The target was a cysteine methyltransferase from Flavobacteriales, or possibly one domain of it.

Target sequence: MIIPIVQTKSEIANSIKKDLILEVELNGKMKFDQILDIINQKMGICYRLLNANVEYIDGNNFGSFQLRIYATHEESQQVEFFLNKNKLLNTTVEYTCRKYS

Starting antibody Fv, numbered sequentially along each chain: VH: DVQLQESGPSLVKPSQTLSLTCSVTGDKVEDFSWSWIRKFPGNRLEYMGFVHFTGRAQYNPSLKSRISITRDTSKNQYYLDLNSVTTEDTATYYCANQAGVYWGQGTLVTVSA VL: DIVLTQSPATLSVTPGNSVSLSCRASQSVYEQLHWYQQKSHESPRLLIKYANQLQSGIPSRFSGSGSGTDFTLSINSVETEDFGMYFCQQSEDDPKTFGGGTKLEIK

In silico complex, binder last:
Amino acid sequence: MIIPIVQTKSEIANSIKKDLILEVELNGKMKFDQILDIINQKMGICYRLLNANVEYIDGNNFGSFQLRIYATHEESQQVEFFLNKNKLLNTTVEYTCRKYS
Amino acid sequence: DVQLQESGPSLVKPSQTLSLTCSVTGDKVEDFSWSWIRKFPGNRLEYMGFVHFTGRAQYNPSLKSRISITRDTSKNQYYLDLNSVTTEDTATYYCANQAGVYWGQGTLVTVSA
Amino acid sequence: DIVLTQSPATLSVTPGNSVSLSCRASQSVYEQLHWYQQKSHESPRLLIKYANQLQSGIPSRFSGSGSGTDFTLSINSVETEDFGMYFCQQSEDDPKTFGGGTKLEIK
Repeated sequence: MIIPIVQTKSEIANSIKKDLILEVELNGKMKFDQILDIINQKMGICYRLLNANVEYIDGNNFGSFQLRIYATHEESQQVEFFLNKNKLLNTTVEYTCRKYS
Repeated sequence: DVQLQESGPSLVKPSQTLSLTCSVTGDKVEDFSWSWIRKFPGNRLEYMGFVHFTGRAQYNPSLKSRISITRDTSKNQYYLDLNSVTTEDTATYYCANQAGVYWGQGTLVTVSA
Repeated sequence: DIVLTQSPATLSVTPGNSVSLSCRASQSVYEQLHWYQQKSHESPRLLIKYANQLQSGIPSRFSGSGSGTDFTLSINSVETEDFGMYFCQQSEDDPKTFGGGTKLEIK
């Protein structure tokens, strides 16, 4: 008799937070601060700004920035969905660096 | 800018299904994830679960067999259904965004014969 | 489930004095620890996110510290509007969990 293995690992893996590096290219539609605020205040995702090369031209933001987020797989999908919807996502690089308590 | 409001019955009989609605304004319900939290008498808070931006939900394992969280993007609402309630489900129920920044006012639901 | 133990259960303070509230996690939650205030007949209000980041609109007399398993909410010079319940909440592991709360009351 073959007993199917119940996979709980995908649920556990989705719960596990990892560091991801996002490179975001600004297109003049959304302000730099607005993007960060949405990630933090509406999605509840911890971020650190790694670098930014941003210019403010005629009230609009252009340039790029790199953002490290600490997120589950599903949270990162939400960030990618948001960025793609607003044509902001450039590249995503998985980066695992976890500080001890 | 974002506002949430709970609505539904304040009294439910044991063994019935508790059904609540959260109406969202200021954001589209399909763009973010949304939670249900409840506060029992005695000030204990329990995170019940949430509905993802994709429409899938995740539930507190303690409730998994009884809980359903769904949404309706056309009404900009999301819902809590809790089956087979007992007096131990008496609590104030809150809807909140995933970040915990925006909360509804809360609605007290009493489960009593 | 990660258990968050808050102490003391009740803390009586004279306005103007400073207090510290403790939250201890049963396992490391890293910096994924948040603090809420809840006054009677109100919804929870986020005070501190990610252990030490002050939420927009929260007075600077509130601050948070700690990482891993031991966390502290500090209120410098308590004001009368600060009385109420305080809860810690972790978001490192599912299900998200709350502490049992600390009641801050007038002495």

Every structure and every change in binding described here came from a computational model, and none was observed in an experiment.

We began with heavy Arg56Tyr and light Ser91Gly, and this mutant badly underperformed the starting design in silico. Heavy Arg56, in CDR-H2, had formed a salt bridge with Glu74 on a target helix, while light Ser91, in CDR-L3, had only grazed the target's Lys17. Tyrosine cannot supply that positive charge, and glycine may have loosened its loop. The model could no longer place the antibody reliably, so there were no new contacts to read, and the starting design remained the incumbent.

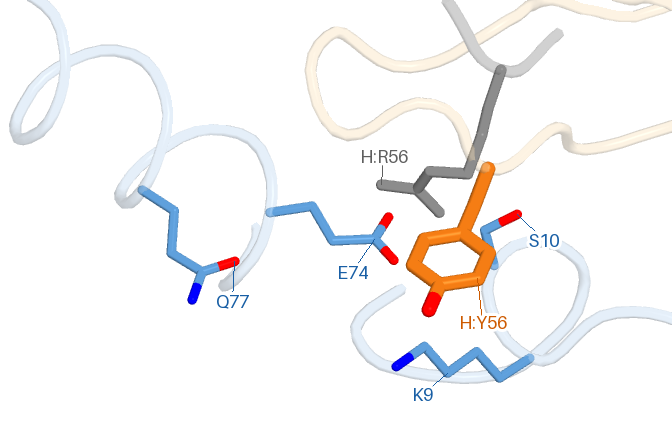
Heavy Arg56Tyr is shown near target Lys9, Ser10, Glu74 and Gln77, with the old side chain gray, the new one orange and the target's residues blue. The close-ups each come from a single predicted structure, whose polar contacts are dashed; the description keeps to bonds found in a majority of the models.

With heavy Asp31Ser and heavy Phe53Val, the modelled interface deteriorated sharply. Heavy Asp31, in CDR-H1, had paired with the target's Lys85, and heavy Phe53, in CDR-H2, had rested against the target's helical Gln77, Gln78 and Phe81. Serine has no charge, and valine reaches less far than a phenyl ring. Either loss could explain why no dependable pose emerged.

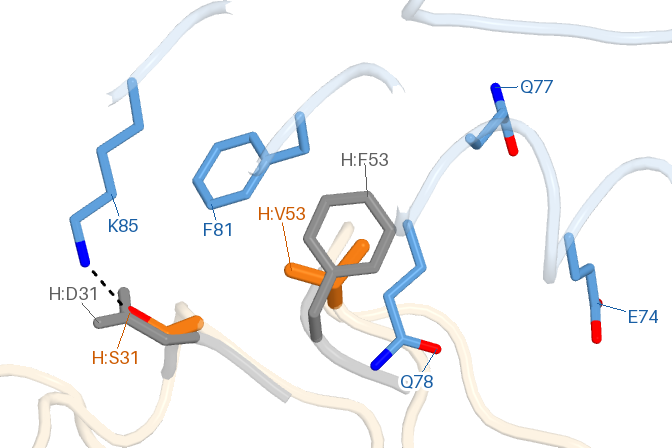
Heavy Phe53Val and heavy Asp31Ser appear with target Glu74, Gln77, Gln78, Phe81 and Lys85.

Next came heavy Val101Thr with light Tyr30Gln, and the modelled interaction got weaker. In CDR-H3, valine had leaned on the target's Gln41, whereas threonine hydrogen-bonded to its backbone. In CDR-L1, glutamine bonded to the target's Tyr70, which the old tyrosine had scarcely reached. Heavy His52 also gained a bond to the backbone of target Glu74, and heavy Lys28 no longer sat near the like charge of target Lys85.

Against those apparent gains, heavy Asn97 lost its bond to the backbone of target Gln41. That loss, or the lost valine packing, may have outweighed the rest, since a new hydrogen bond often just replaces one made with water. Neither mutation was kept.

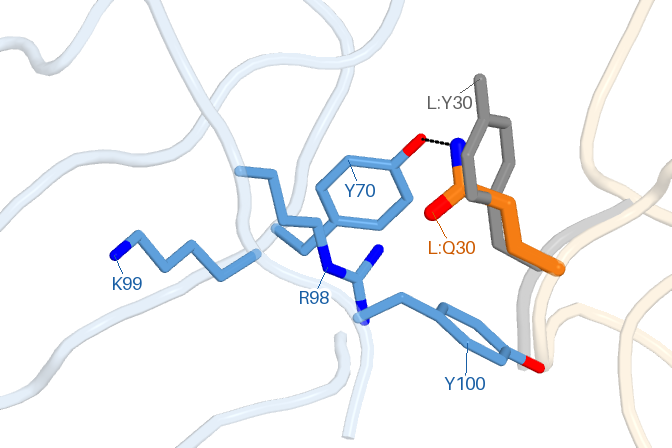
Light Tyr30Gln is drawn beside target Tyr70, Arg98, Lys99 and Tyr100.

Pairing heavy Asp31Ser with heavy Tyr102Ser made the modelled interaction much weaker and left the pose unresolved. Heavy Tyr102, in CDR-H3, had been at the fringe of target Gln41 and Lys42, though its ring might have supported the loop. Both mutants lacking heavy Asp31 had now fared poorly, which suggested, without proving, that its salt bridge to target Lys85 mattered.

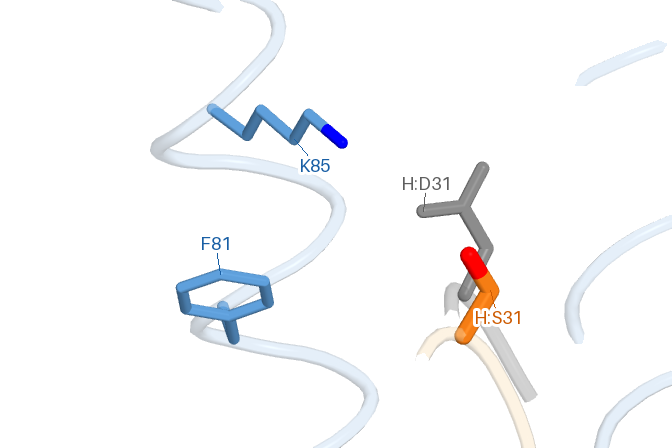
Heavy Asp31Ser is shown with target Phe81 and Lys85.

The mutant carrying heavy Asp27Asn and light Gln32Leu underperformed by a wide margin in silico. Heavy Asp27, in CDR-H1, had both touched the target's Lys42 and formed a salt bridge with it. Asparagine keeps roughly the shape but gives up the charge. Light Gln32, in CDR-L1, had lain against Tyr70 on a target strand, where leucine would put a branched, nonpolar group. With no trustworthy pose, we could not separate the two effects.

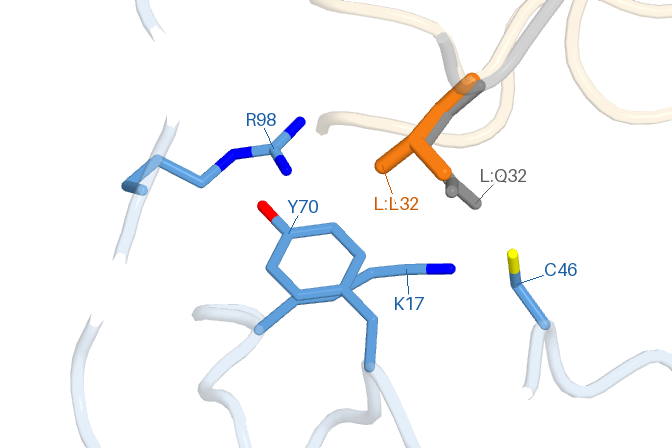
Light Gln32Leu, with the mutant laid onto the earlier design's pose, is shown among target Lys17, Cys46, Tyr70 and Arg98.

Heavy Phe32Tyr together with heavy Gln98Asp caused a steep deterioration of the modelled interface. Heavy Phe32, in CDR-H1, had nestled against the target's Ile38, Lys42 and Met43, a helical patch whose hydrocarbon surfaces suit a nonpolar ring. Heavy Gln98, in CDR-H3, had brushed the edge of that patch. Bringing a hydroxyl and a carboxylate there may have been costly, although the docking was too uncertain to show it.

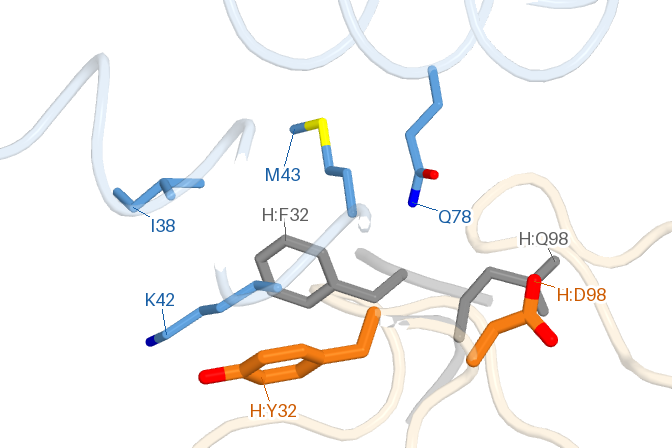
Heavy Phe32Tyr and heavy Gln98Asp, with the mutant laid onto the earlier design's pose, appear with target Ile38, Lys42, Met43 and Gln78.

We then came to heavy Ser33Pro and heavy His52Tyr, and the modelled interface improved. Serine in CDR-H1 had hardly reached the target's Gln78, but proline sat against it. In CDR-H2, tyrosine kept histidine's packing against the target's Glu74 and added a hydrogen bond to it. Heavy Ala99 lost contact with target Lys42. Proline may have steadied its loop, and a tyrosine hydroxyl is a good partner for a carboxylate, but the gain belonged to the pair. This mutant became the incumbent, and both mutations were carried forward.

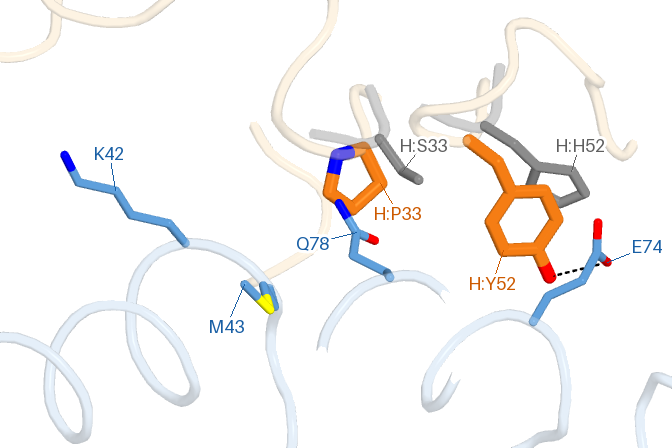
Heavy His52Tyr and heavy Ser33Pro are drawn with target Lys42, Met43, Glu74 and Gln78.

On that background, heavy Phe32Asp and heavy Pro33Ala left the modelled interaction far weaker. Aspartate put a small, charged group where the ring had covered target Ile38, Lys42 and Met43. Alanine removed the proline that had met target Gln78. The model found no convincing arrangement, plausibly because neighboring packing sites were disturbed at once.

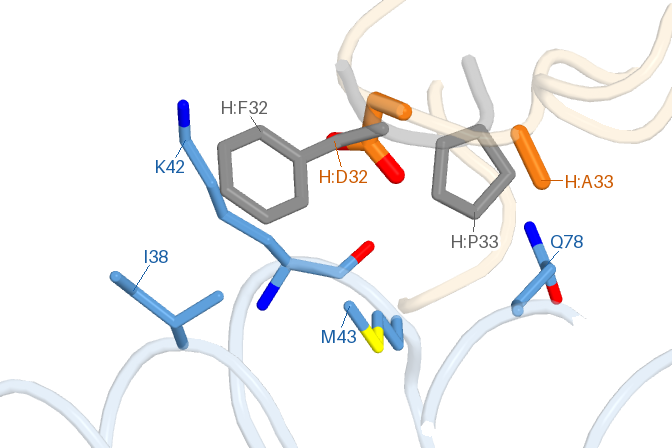
Heavy Phe32Asp and heavy Pro33Ala are shown against target Ile38, Lys42, Met43 and Gln78.

Heavy Phe32Trp with heavy Phe53Leu fell far below the incumbent in silico, again without a reliable pose. Both replacements were hydrophobic, so that property alone was apparently not enough. Tryptophan may have been too bulky for the patch around target Met43, and leucine lacks the flat face that had met target Gln77, Gln78 and Phe81.

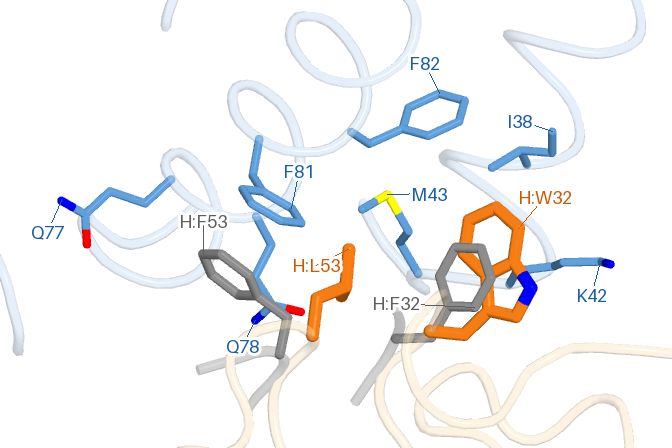
Heavy Phe32Trp and heavy Phe53Leu appear with target Ile38, Lys42, Met43, Gln77, Gln78, Phe81 and Phe82.

When heavy Phe32His was combined with light Ser91Gly, the modelled interface deteriorated severely and the antibody's placement became uncertain. Histidine offers a ring, but a smaller and more polar one, probably a poor match for target Ile38 and Met43. Light Ser91 had little contact with target Lys17 to lose, yet the same glycine had featured in an earlier setback, so it could have contributed.

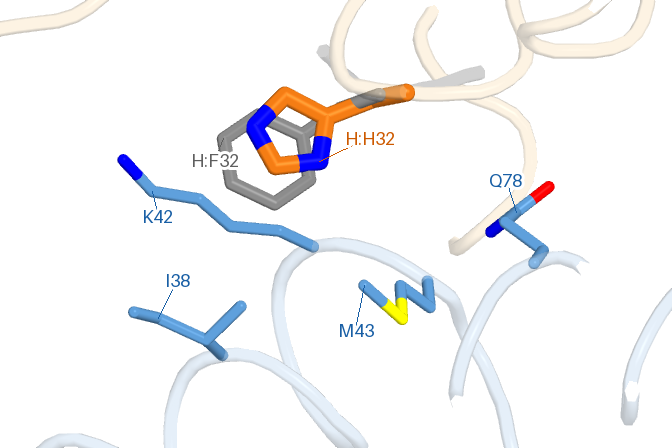
Heavy Phe32His is drawn beside target Ile38, Lys42, Met43 and Gln78.

Heavy Asp27Gln plus heavy Phe53Ser weakened the modelled interaction greatly. Glutamine, like asparagine before it, could not form the salt bridge to target Lys42. Serine could cover little of the surface that heavy Phe53 had occupied beside target Phe81. No credible pose was found, but the result fitted a need for the charge, the ring or both.

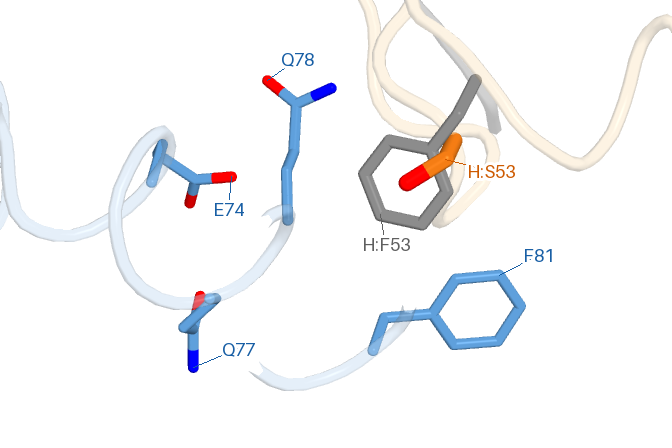
Heavy Phe53Ser is shown with target Glu74, Gln77, Gln78 and Phe81.

Light Gln32Phe and light Tyr50His together underperformed the incumbent in silico. The new phenylalanine kept contact with target Tyr70 and extended it to target Cys46. Light Tyr50, in CDR-L2, had hydrogen-bonded to the backbone of the target's Gly44, Ile45 and Cys46 loop while lying against Ile45 and Cys46. Histidine retained only the contact with Cys46, and light Lys49 stopped packing against target Asn40. Poorer coverage of that loop was a plausible cause, though the phenylalanine could also have been responsible.

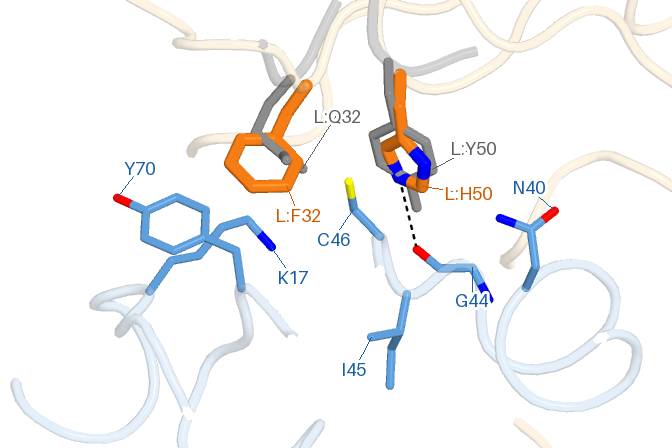
Light Tyr50His and light Gln32Phe appear with target Lys17, Asn40, Gly44, Ile45, Cys46 and Tyr70.

For heavy Glu30Tyr with heavy Phe32Leu, the modelled interface deteriorated drastically, leaving no pose worth interpreting. Heavy Glu30, in CDR-H1, had only skimmed target Phe81, and tyrosine traded its charge for bulk. Leucine kept heavy position 32 nonpolar but removed the ring from target Ile38, Lys42 and Met43. Every replacement tried there had accompanied a large predicted loss, suggesting a close fit for phenylalanine, although none was tested alone.

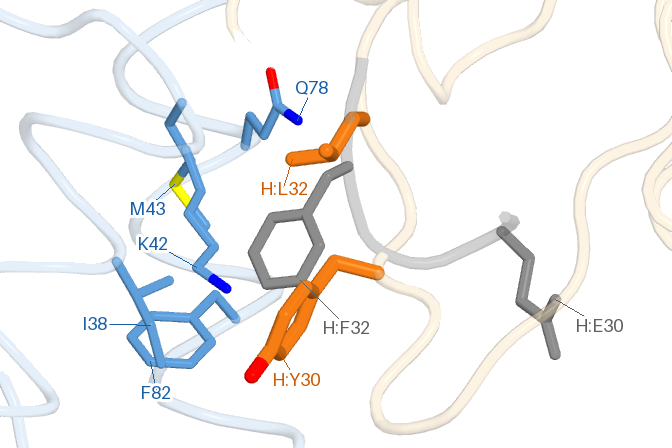
Heavy Phe32Leu and heavy Glu30Tyr are drawn with target Ile38, Lys42, Met43, Gln78 and Phe82.

The reversion heavy Tyr52His, made alongside light Lys49Asn, left the modelled interaction essentially unchanged. Histidine still lay against target Glu74 and now hydrogen-bonded to its backbone. At light position 49, in the framework, asparagine kept the hydrogen bond to target Asn40 but lost lysine's packing against it. Both sites seemed tolerant, unless the effects cancelled. That hinted that heavy Pro33 had mattered in the earlier gain, without isolating it. The incumbent stayed.

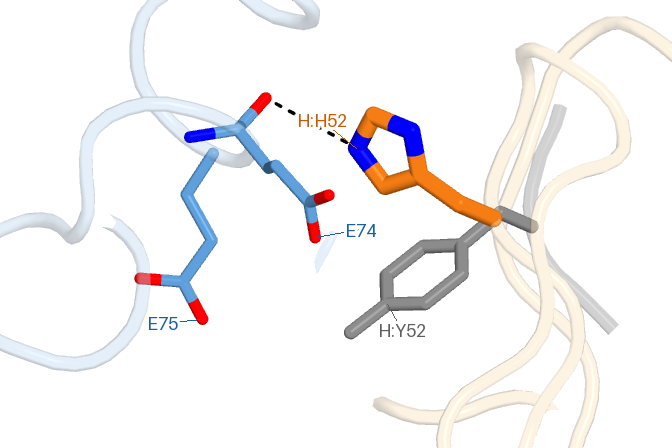
Heavy Tyr52His is shown next to target Glu74 and Glu75.

With light Tyr50Phe and light Gln53Glu, both in CDR-L2, the mutant outperformed the incumbent in silico. Phenylalanine gave up the hydrogen bonds to the target's loop backbone but stayed against Ile45 and Cys46. Glutamate, like the glutamine it replaced, remained at the margin of target Asn40 and Cys46, so the contacts did not explain the gain. Taken with the histidine mutant, the result suggested that a ring covering target Ile45 mattered more than the hydroxyl's bonds. Both mutations were kept.

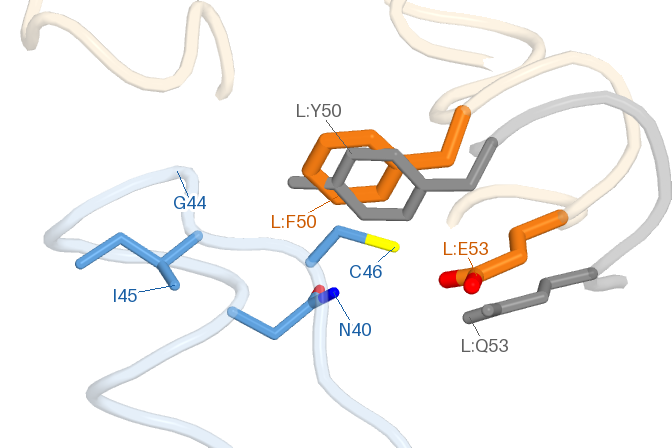
Light Tyr50Phe and light Gln53Glu appear with target Asn40, Gly44, Ile45 and Cys46.

That mutant was the best overall, carrying heavy Ser33Pro, heavy His52Tyr, light Tyr50Phe and light Gln53Glu. It far outperformed the starting design in silico, and its interface was predicted with confidence.

Final sequence: VH: DVQLQESGPSLVKPSQTLSLTCSVTGDKVEDFPWSWIRKFPGNRLEYMGFVYFTGRAQYNPSLKSRISITRDTSKNQYYLDLNSVTTEDTATYYCANQAGVYWGQGTLVTVSA VL: DIVLTQSPATLSVTPGNSVSLSCRASQSVYEQLHWYQQKSHESPRLLIKFANELQSGIPSRFSGSGSGTDFTLSINSVETEDFGMYFCQQSEDDPKTFGGGTKLEIK

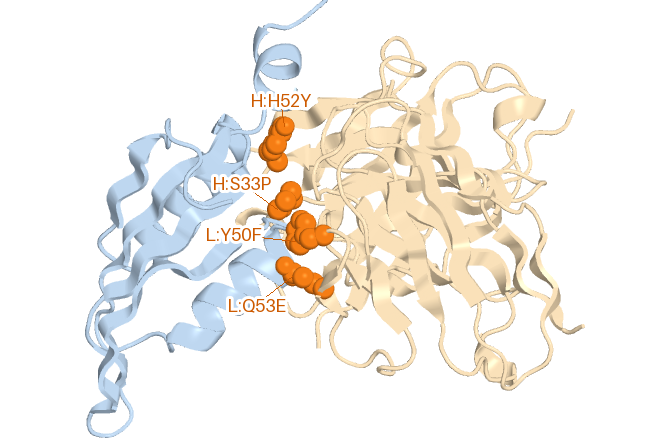
The whole final complex is shown with the target pale blue, the binder pale orange and the side chains that differ from the start as orange spheres.

So what did this target want? Bearing in mind that mutations always came in pairs, the predictions favored phenylalanine at heavy 32, against target Ile38, Lys42 and Met43, and at heavy 53, against target Gln77, Gln78 and Phe81. Around those rings they favored complementary charges, with heavy Asp27, Asp31 and Arg56 facing target Lys42, Lys85 and Glu74, respectively. They also favored proline at heavy 33 with tyrosine or histidine at heavy 52, and heavy Val101 and Asn97 beside target Gln41.

On the light chain, the predictions favored phenylalanine at 50 over target Ile45 and Cys46, accompanied by glutamate at 53, with light Gln32 and Glu92 meeting target Tyr70 and light Gln55 bonding to target Gln41. They argued against neutralizing the salt bridges, resizing the heavy-chain phenylalanines or making them polar, and trading nonpolar packing for extra hydrogen bonds.